User: How can a binder cover a helical surface where leucines, isoleucines and aromatic rings lie among acidic side chains that prefer water? My target is an Armillaria NACHT-NTPase and P-loop NTPases N-terminal domain-containing protein.

Target sequence: MLVLNASLQVASLVEASNIPYVEKLAKVSVAVIELLEKKAKNKEDVKELCESITNTVDVIKALVSMHGEQGAAYFKDICTEMERYLTGIADNLKDA

Starting 71-residue minibinder: MMEEFERSFERLLRKTAAEYLEDRRRRRDDDDDDDDDDDEEEEEEFLSLLDSLRSNVRKWLRLLRSIMSAL

Predicted structure:
Amino acid sequence: MLVLNASLQVASLVEASNIPYVEKLAKVSVAVIELLEKKAKNKEDVKELCESITNTVDVIKALVSMHGEQGAAYFKDICTEMERYLTGIADNLKDA
Amino acid sequence: MMEEFERSFERLLRKTAAEYLEDRRRRRDDDDDDDDDDDEEEEEEFLSLLDSLRSNVRKWLRLLRSIMSAL
């Protein structure tokens, strides 16, 4: 039951995001968390992972807010790299 | 793969910080704005938030490594 709450927390954050590359990062993060909730023995670690990712997205939103469109340009590459990595993790988890 | 990501992420963070600091220096040198105290505070906040981002990413990479090795 707590497992669904972790996924819902990240999904809530995705819906609050107005920046496309942040939204993509948050969506792939949800996919990874959902796969880990199915596979991981220690659900507490998955919950902690979810909280850490939520905090990360909050920090990115703050940084973008400080600089508007210029901030968006600074963080697009960072978010794209993070998304690419997490997509690879999700693909590996599906094959397991 | 995680090691490659960590290197790329650290490089991108350093690039972002360096470009931000360069842009601020050019604005200060060319700009009419004399309010240096606010500029220093904004710079410290930006660099502090970048450090928070680095710390958060390192935390969930550590967690992710731990979870995946237990599978």

Expert: It has to bury nonpolar surface without stranding charges, here using two helices. All structures and binding changes are computed from modelled interfaces, not measured. Each candidate modifies the template, meaning the best design so far. Residues are the binder's unless assigned to the target.

User: F5Y/F9G/L64H: good idea or bad idea for binding?

Expert: Bad idea; predicted binding drops. Phe5 lies against target Glu81, Met82 and Tyr85, while tyrosine keeps only the last. Gly9 gives up target Ile78. His64 hydrogen-bonds to target Asn92 but loses leucine's contacts with target Leu49 and Tyr85. The lost packing probably outweighs the new bond.

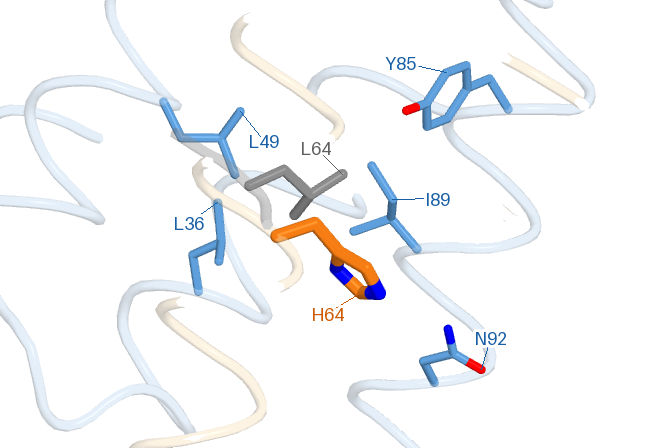
L64H, old side chain gray and new orange, with target Leu49, Tyr85, Ile89 and Asn92 in blue. Throughout, dashed lines are the polar contacts of just the one model drawn; the text counts only contacts that most of the models share.

User: Which direction does binding move with E45I/L49G?

Expert: Upward, in the prediction, so this becomes the template. Ile45 meets target Met66 as glutamate does, and plausibly suits that nonpolar neighbor better. Gly49 only grazes target Leu63, which leucine rests against. Either replacement could be responsible.

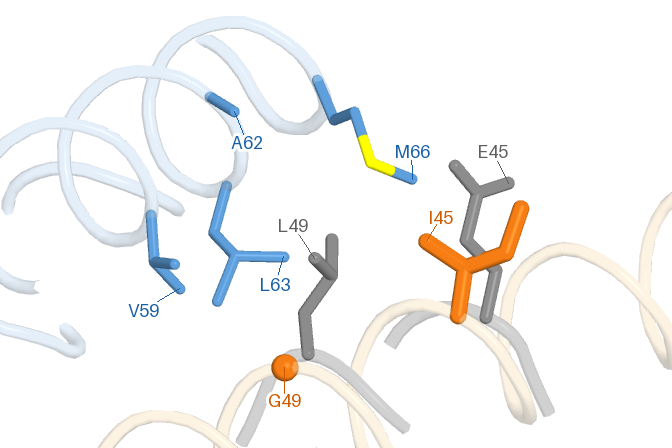
L49G and E45I beside target Val59, Leu63 and Met66.

User: Is Y20D/L64V an improvement over the template?

Expert: No, it's a predicted step backward. Tyr20 sits against target His67 and Tyr74, whereas aspartate scarcely reaches the histidine. Val64 trades target Leu49 and Tyr85 for Ile89. Both shorter side chains seem to leave useful surface uncovered.

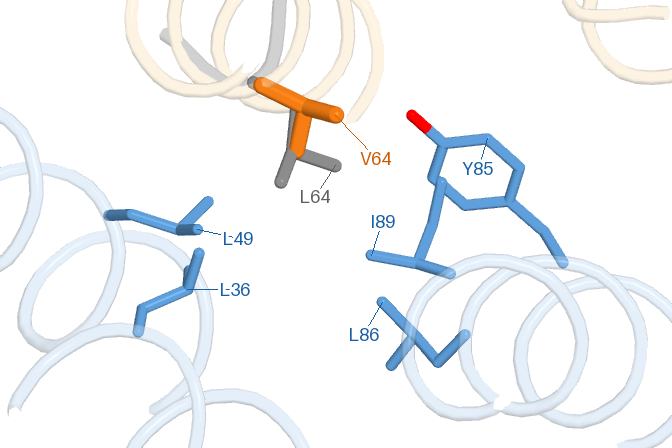
L64V with target Leu49, Tyr85 and Ile89.

User: If we make F5M/E42L/G49L, do we lose affinity?

Expert: Yes, predicted affinity falls sharply. Met5 lacks the ring's contact with target Met82, and position 42 remains peripheral. Leu49 adds packing against target Val59 and Leu63, so extra contact alone is no guarantee.

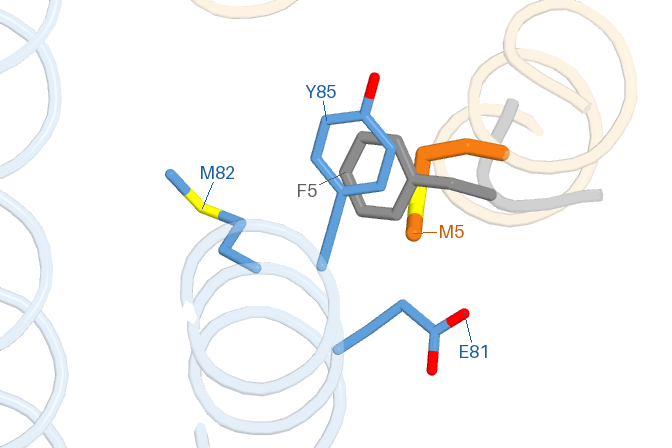
F5M with target Glu81, Met82 and Tyr85.

User: Is M1F/I45M/L64I a good idea or a bad one?

Expert: A bad one; modelled binding weakens. Phe1 keeps target Tyr85 and Ile89 but loses Gly88, Met45 still meets target Met66, and Ile64 adds target Ile89. These similar contacts don't explain the decline.

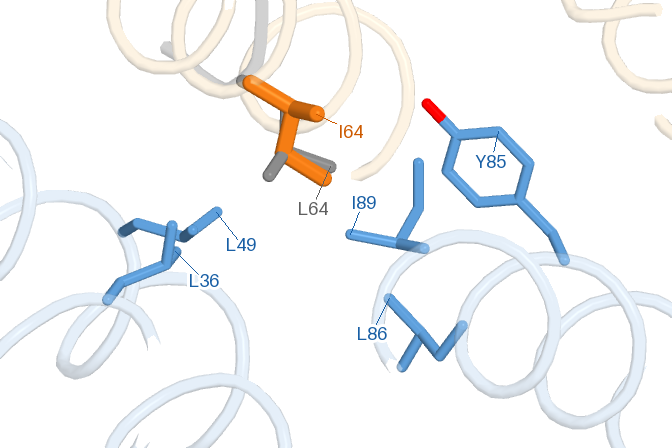
L64I with target Leu49, Tyr85 and Ile89.

User: Which way does N56H/W60A move binding?

Expert: Upward, by the prediction, and both replacements carry forward. His56 exchanges a backbone hydrogen bond with target Ser52 for packing against target Asn55 and Thr56. Ala60 surrenders tryptophan's broad contacts, including target Leu49, Ile53 and Met82, and its hydrogen bond to target Thr56. The contacts hardly explain a gain; perhaps removing bulk lets the helix settle more comfortably.

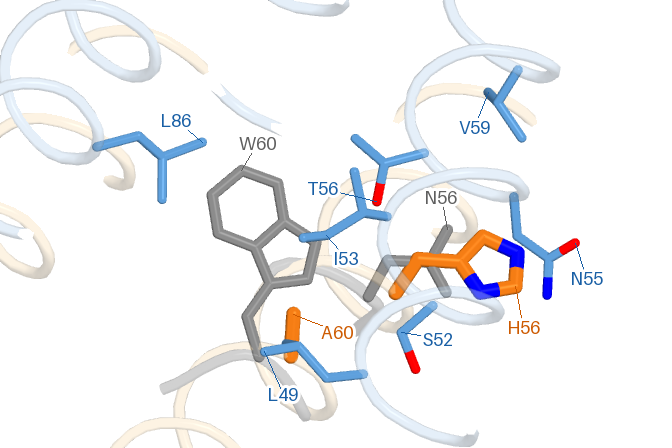
W60A and N56H with target Leu49, Ser52, Asn55 and Thr56.

User: Does T16I/E43A/K59R improve on the template?

Expert: Yes, it's a predicted improvement and the new template. Ile16 gives up threonine's hydrogen bond to the target Tyr74 backbone and nestles among target Tyr74, Phe75 and Ile78, a hydrophobic patch. Where lysine makes only glancing contact, Arg59 forms a salt bridge with target Glu48 and a hydrogen bond to target Ser52. Both plausibly help. Position 43 has no lasting contact either way.

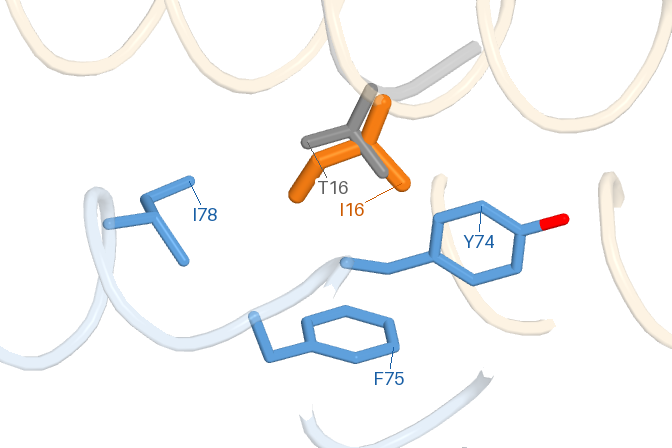
T16I with target Tyr74, Phe75 and Ile78.

User: Do we lose affinity with L53N/L61F?

Expert: Yes, the computed loss is large. Leu53 covers target Thr56 and Ile60, while asparagine shifts to target Val59. A polar amide is probably costly in such nonpolar surroundings. Phe61 simply retains leucine's contact with target Tyr85.

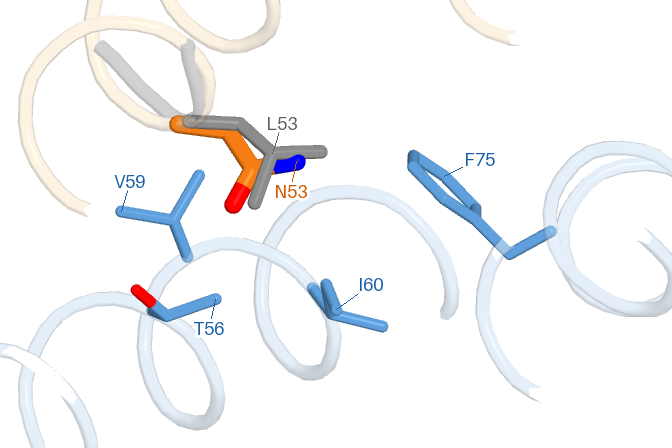
L53N with target Thr56, Val59 and Ile60.

User: F5L/L12I: good or bad for binding?

Expert: Bad; predicted binding drops steeply. Leu5 loses target Met82, and Ile12 exchanges target Glu81 for Tyr74. Elsewhere, Lys15 loses its salt bridge with target Asp77. Both replacements remain hydrophobic, which suggests that shape matters here.

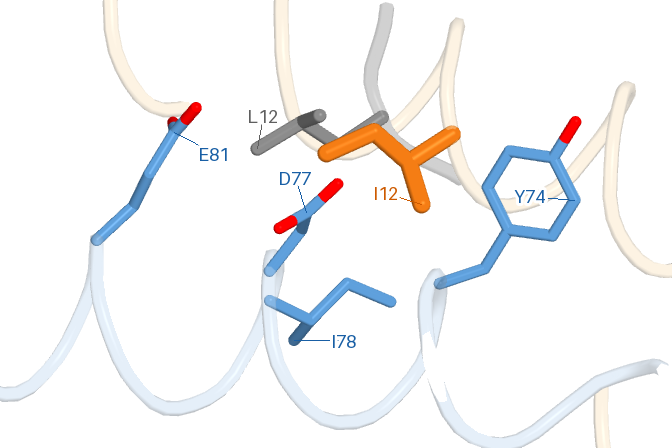
L12I with target Tyr74, Asp77, Ile78 and Glu81.

User: Where does binding go with Y20F/G49L/S52Q?

Expert: Downward, in the model. Without the hydroxyl, Phe20 keeps target His67 but loses Tyr74. Gln52, like serine, only brushes target Val59. Leu49 again reaches target Val59 and Leu63 in a losing candidate, hinting that bulk there is unhelpful.

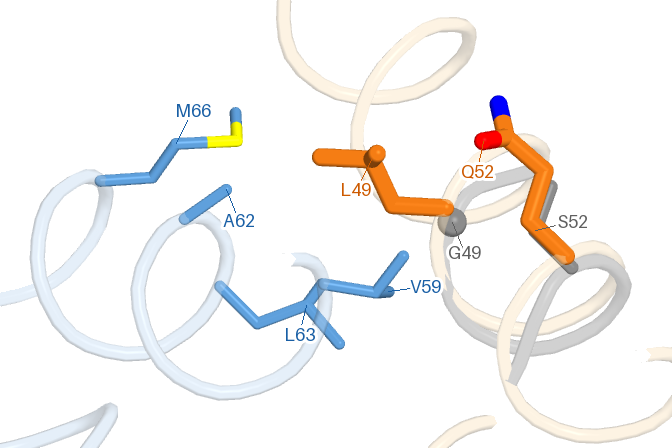
G49L and S52Q with target Val59, Ala62 and Leu63.

User: Is M1Q/A17R/E19R better than the template?

Expert: Yes, predicted binding improves, and it takes over as template. The contacts don't show why: position 1 still skims target Tyr85, position 17 has no stable partner, and position 19 still lies against target Tyr74. Added positive charge might suit the acidic target.

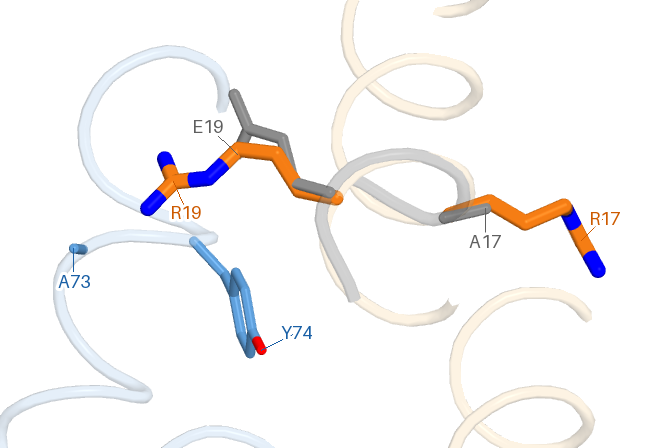
E19R and A17R with target Ala73 and Tyr74.

User: Does F5Y/L71A cost affinity?

Expert: Yes, predicted affinity falls. Tyr5 keeps phenylalanine's partners, but Ala71 lets go of target Lys39 and Ala40, and Ser8 loses its hydrogen bond to target Glu81. A looser binder tip or an awkwardly placed hydroxyl could be responsible.

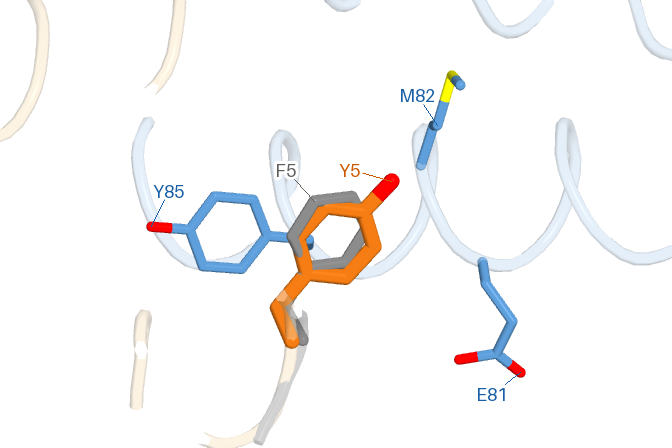
F5Y with target Glu81, Met82 and Tyr85.

User: Good idea or bad idea: L13V/F46L?

Expert: Bad idea; modelled binding is far weaker. Phe46 spans target Leu63, Met66, His67, Tyr74 and Phe75, while leucine retains only the histidine. Val13 also withdraws from target Ile78. The smaller side chains likely underfill this region.

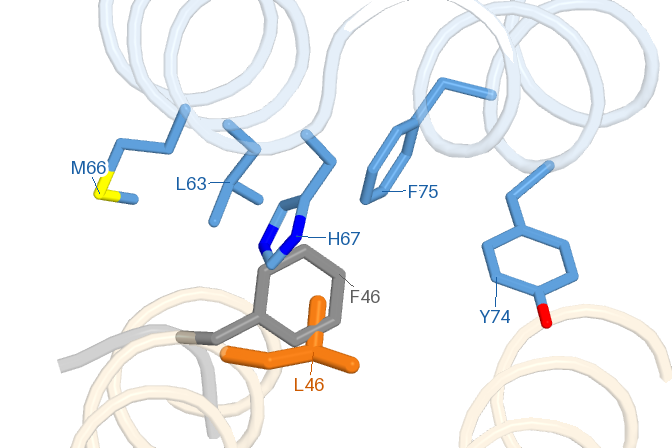
F46L with target Leu63, Met66, His67, Tyr74 and Phe75.

User: Which direction does S8R/R24V/S52L take binding?

Expert: Nowhere; the prediction stays about flat, and the template stands. Arg8 swaps serine's hydrogen bond to target Glu81 for a salt bridge, perhaps an even trade. Leu52 settles against target Val59, and position 24 stays uninvolved.

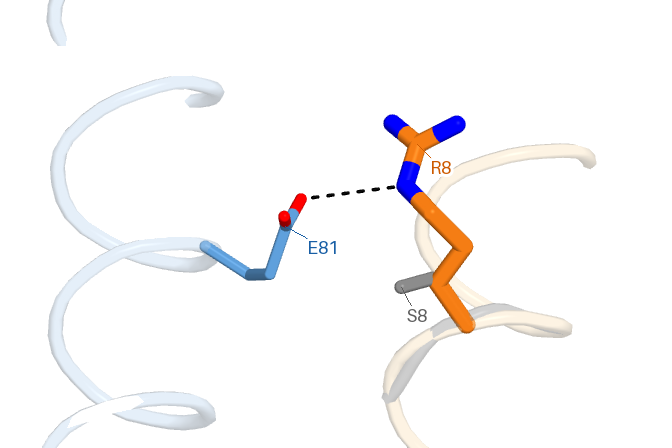
S8R with target Glu81.

User: Is S66R/S69N an improvement?

Expert: No, it's predicted to be on par and isn't adopted. Arg66 turns a faint contact with target Asp45 into a salt bridge, whose benefit may be offset by stripping water from the charges. Position 69 has no regular partner before or after.

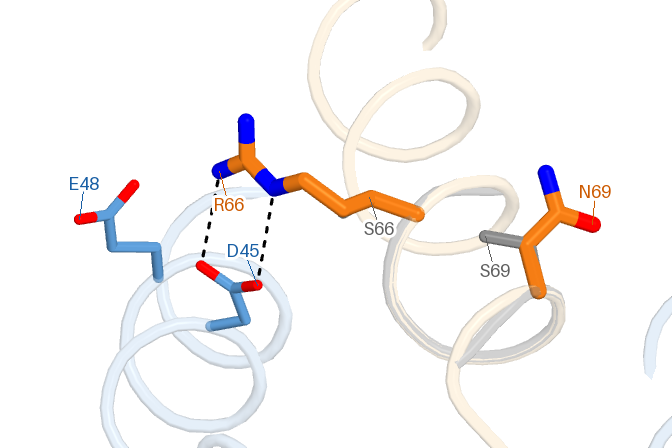
S66R and S69N with target Asp45 and Glu48.

User: If we make K15E/S66R, do we lose affinity?

Expert: No, predicted affinity is roughly kept, and the template is unchanged. Arg66 again pairs with target Asp45 without evident benefit. Neither lysine nor glutamate at 15 holds the target steadily here, which may explain why reversing the charge is tolerated.

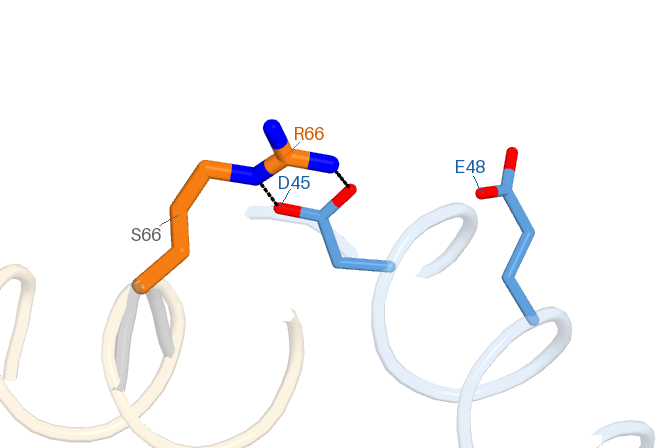
S66R with target Asp45 and Glu48.

User: L13F/R59K/M68F: good idea or bad?

Expert: Bad; computed binding drops heavily. Lys59 loses arginine's salt bridge to target Glu48 and hydrogen bond to target Ser52. That is the likeliest cause, though Phe13 and Phe68 might crowd their unchanged partners, target Ile78 and Leu93.

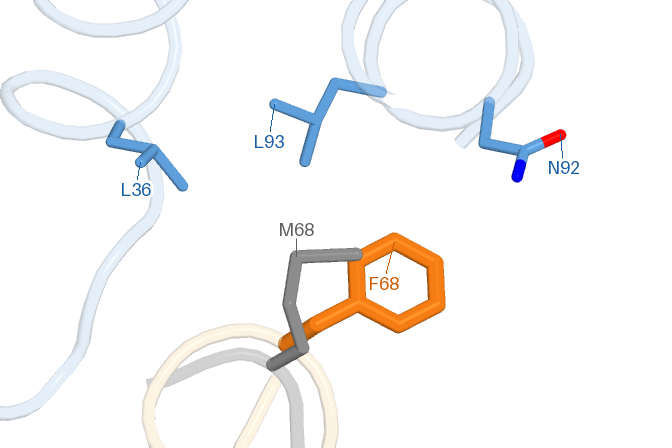
M68F with target Leu36, Asn92 and Leu93.

User: Which design is best overall?

Expert: The one carrying M1Q/T16I/A17R/E19R/E43A/E45I/L49G/N56H/K59R/W60A, predicted to bind far better than the start.

Its sequence: QMEEFERSFERLLRKIRARYLEDRRRRRDDDDDDDDDDDEEEAEIFLSGLDSLRSHVRRALRLLRSIMSAL

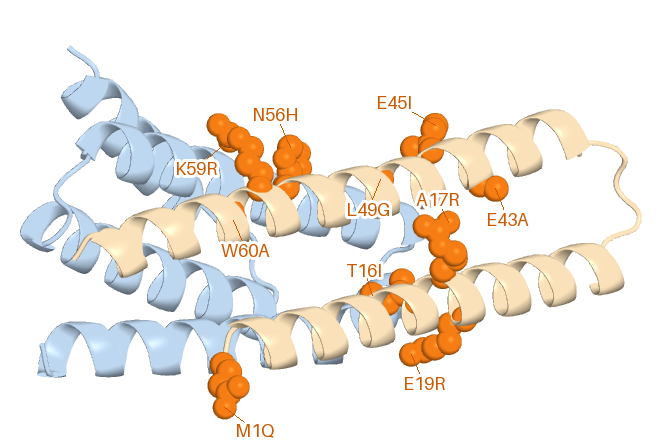
The final complex, target pale blue and binder pale orange, with side chains that differ from the start as orange spheres.

User: What does this target want from a binder?

Expert: The predictions favor closely fitted hydrophobic side chains, although grouped replacements leave individual roles inferred. On the first helix, that means Phe5 against target Met82 and Tyr85; Phe9, Leu12, Leu13 and Ile16 around target Ile78; and Tyr20 against target His67 and Tyr74.

Along the second helix, they favor nonpolar Ile45 beside target Met66, aromatic Phe46, and leucines at 53, 64 and the tip, 71. They also favor small residues at 49 and 60, His56 against target Asn55 and Thr56, and Arg59 reaching target Glu48 and Ser52.

Additional salt bridges from 8 or 66 bring no clear predicted gain. The predictions argue against replacing the phenylalanines at 5 and 46, shortening the packing leucines, or putting polar side chains at 53 and 64.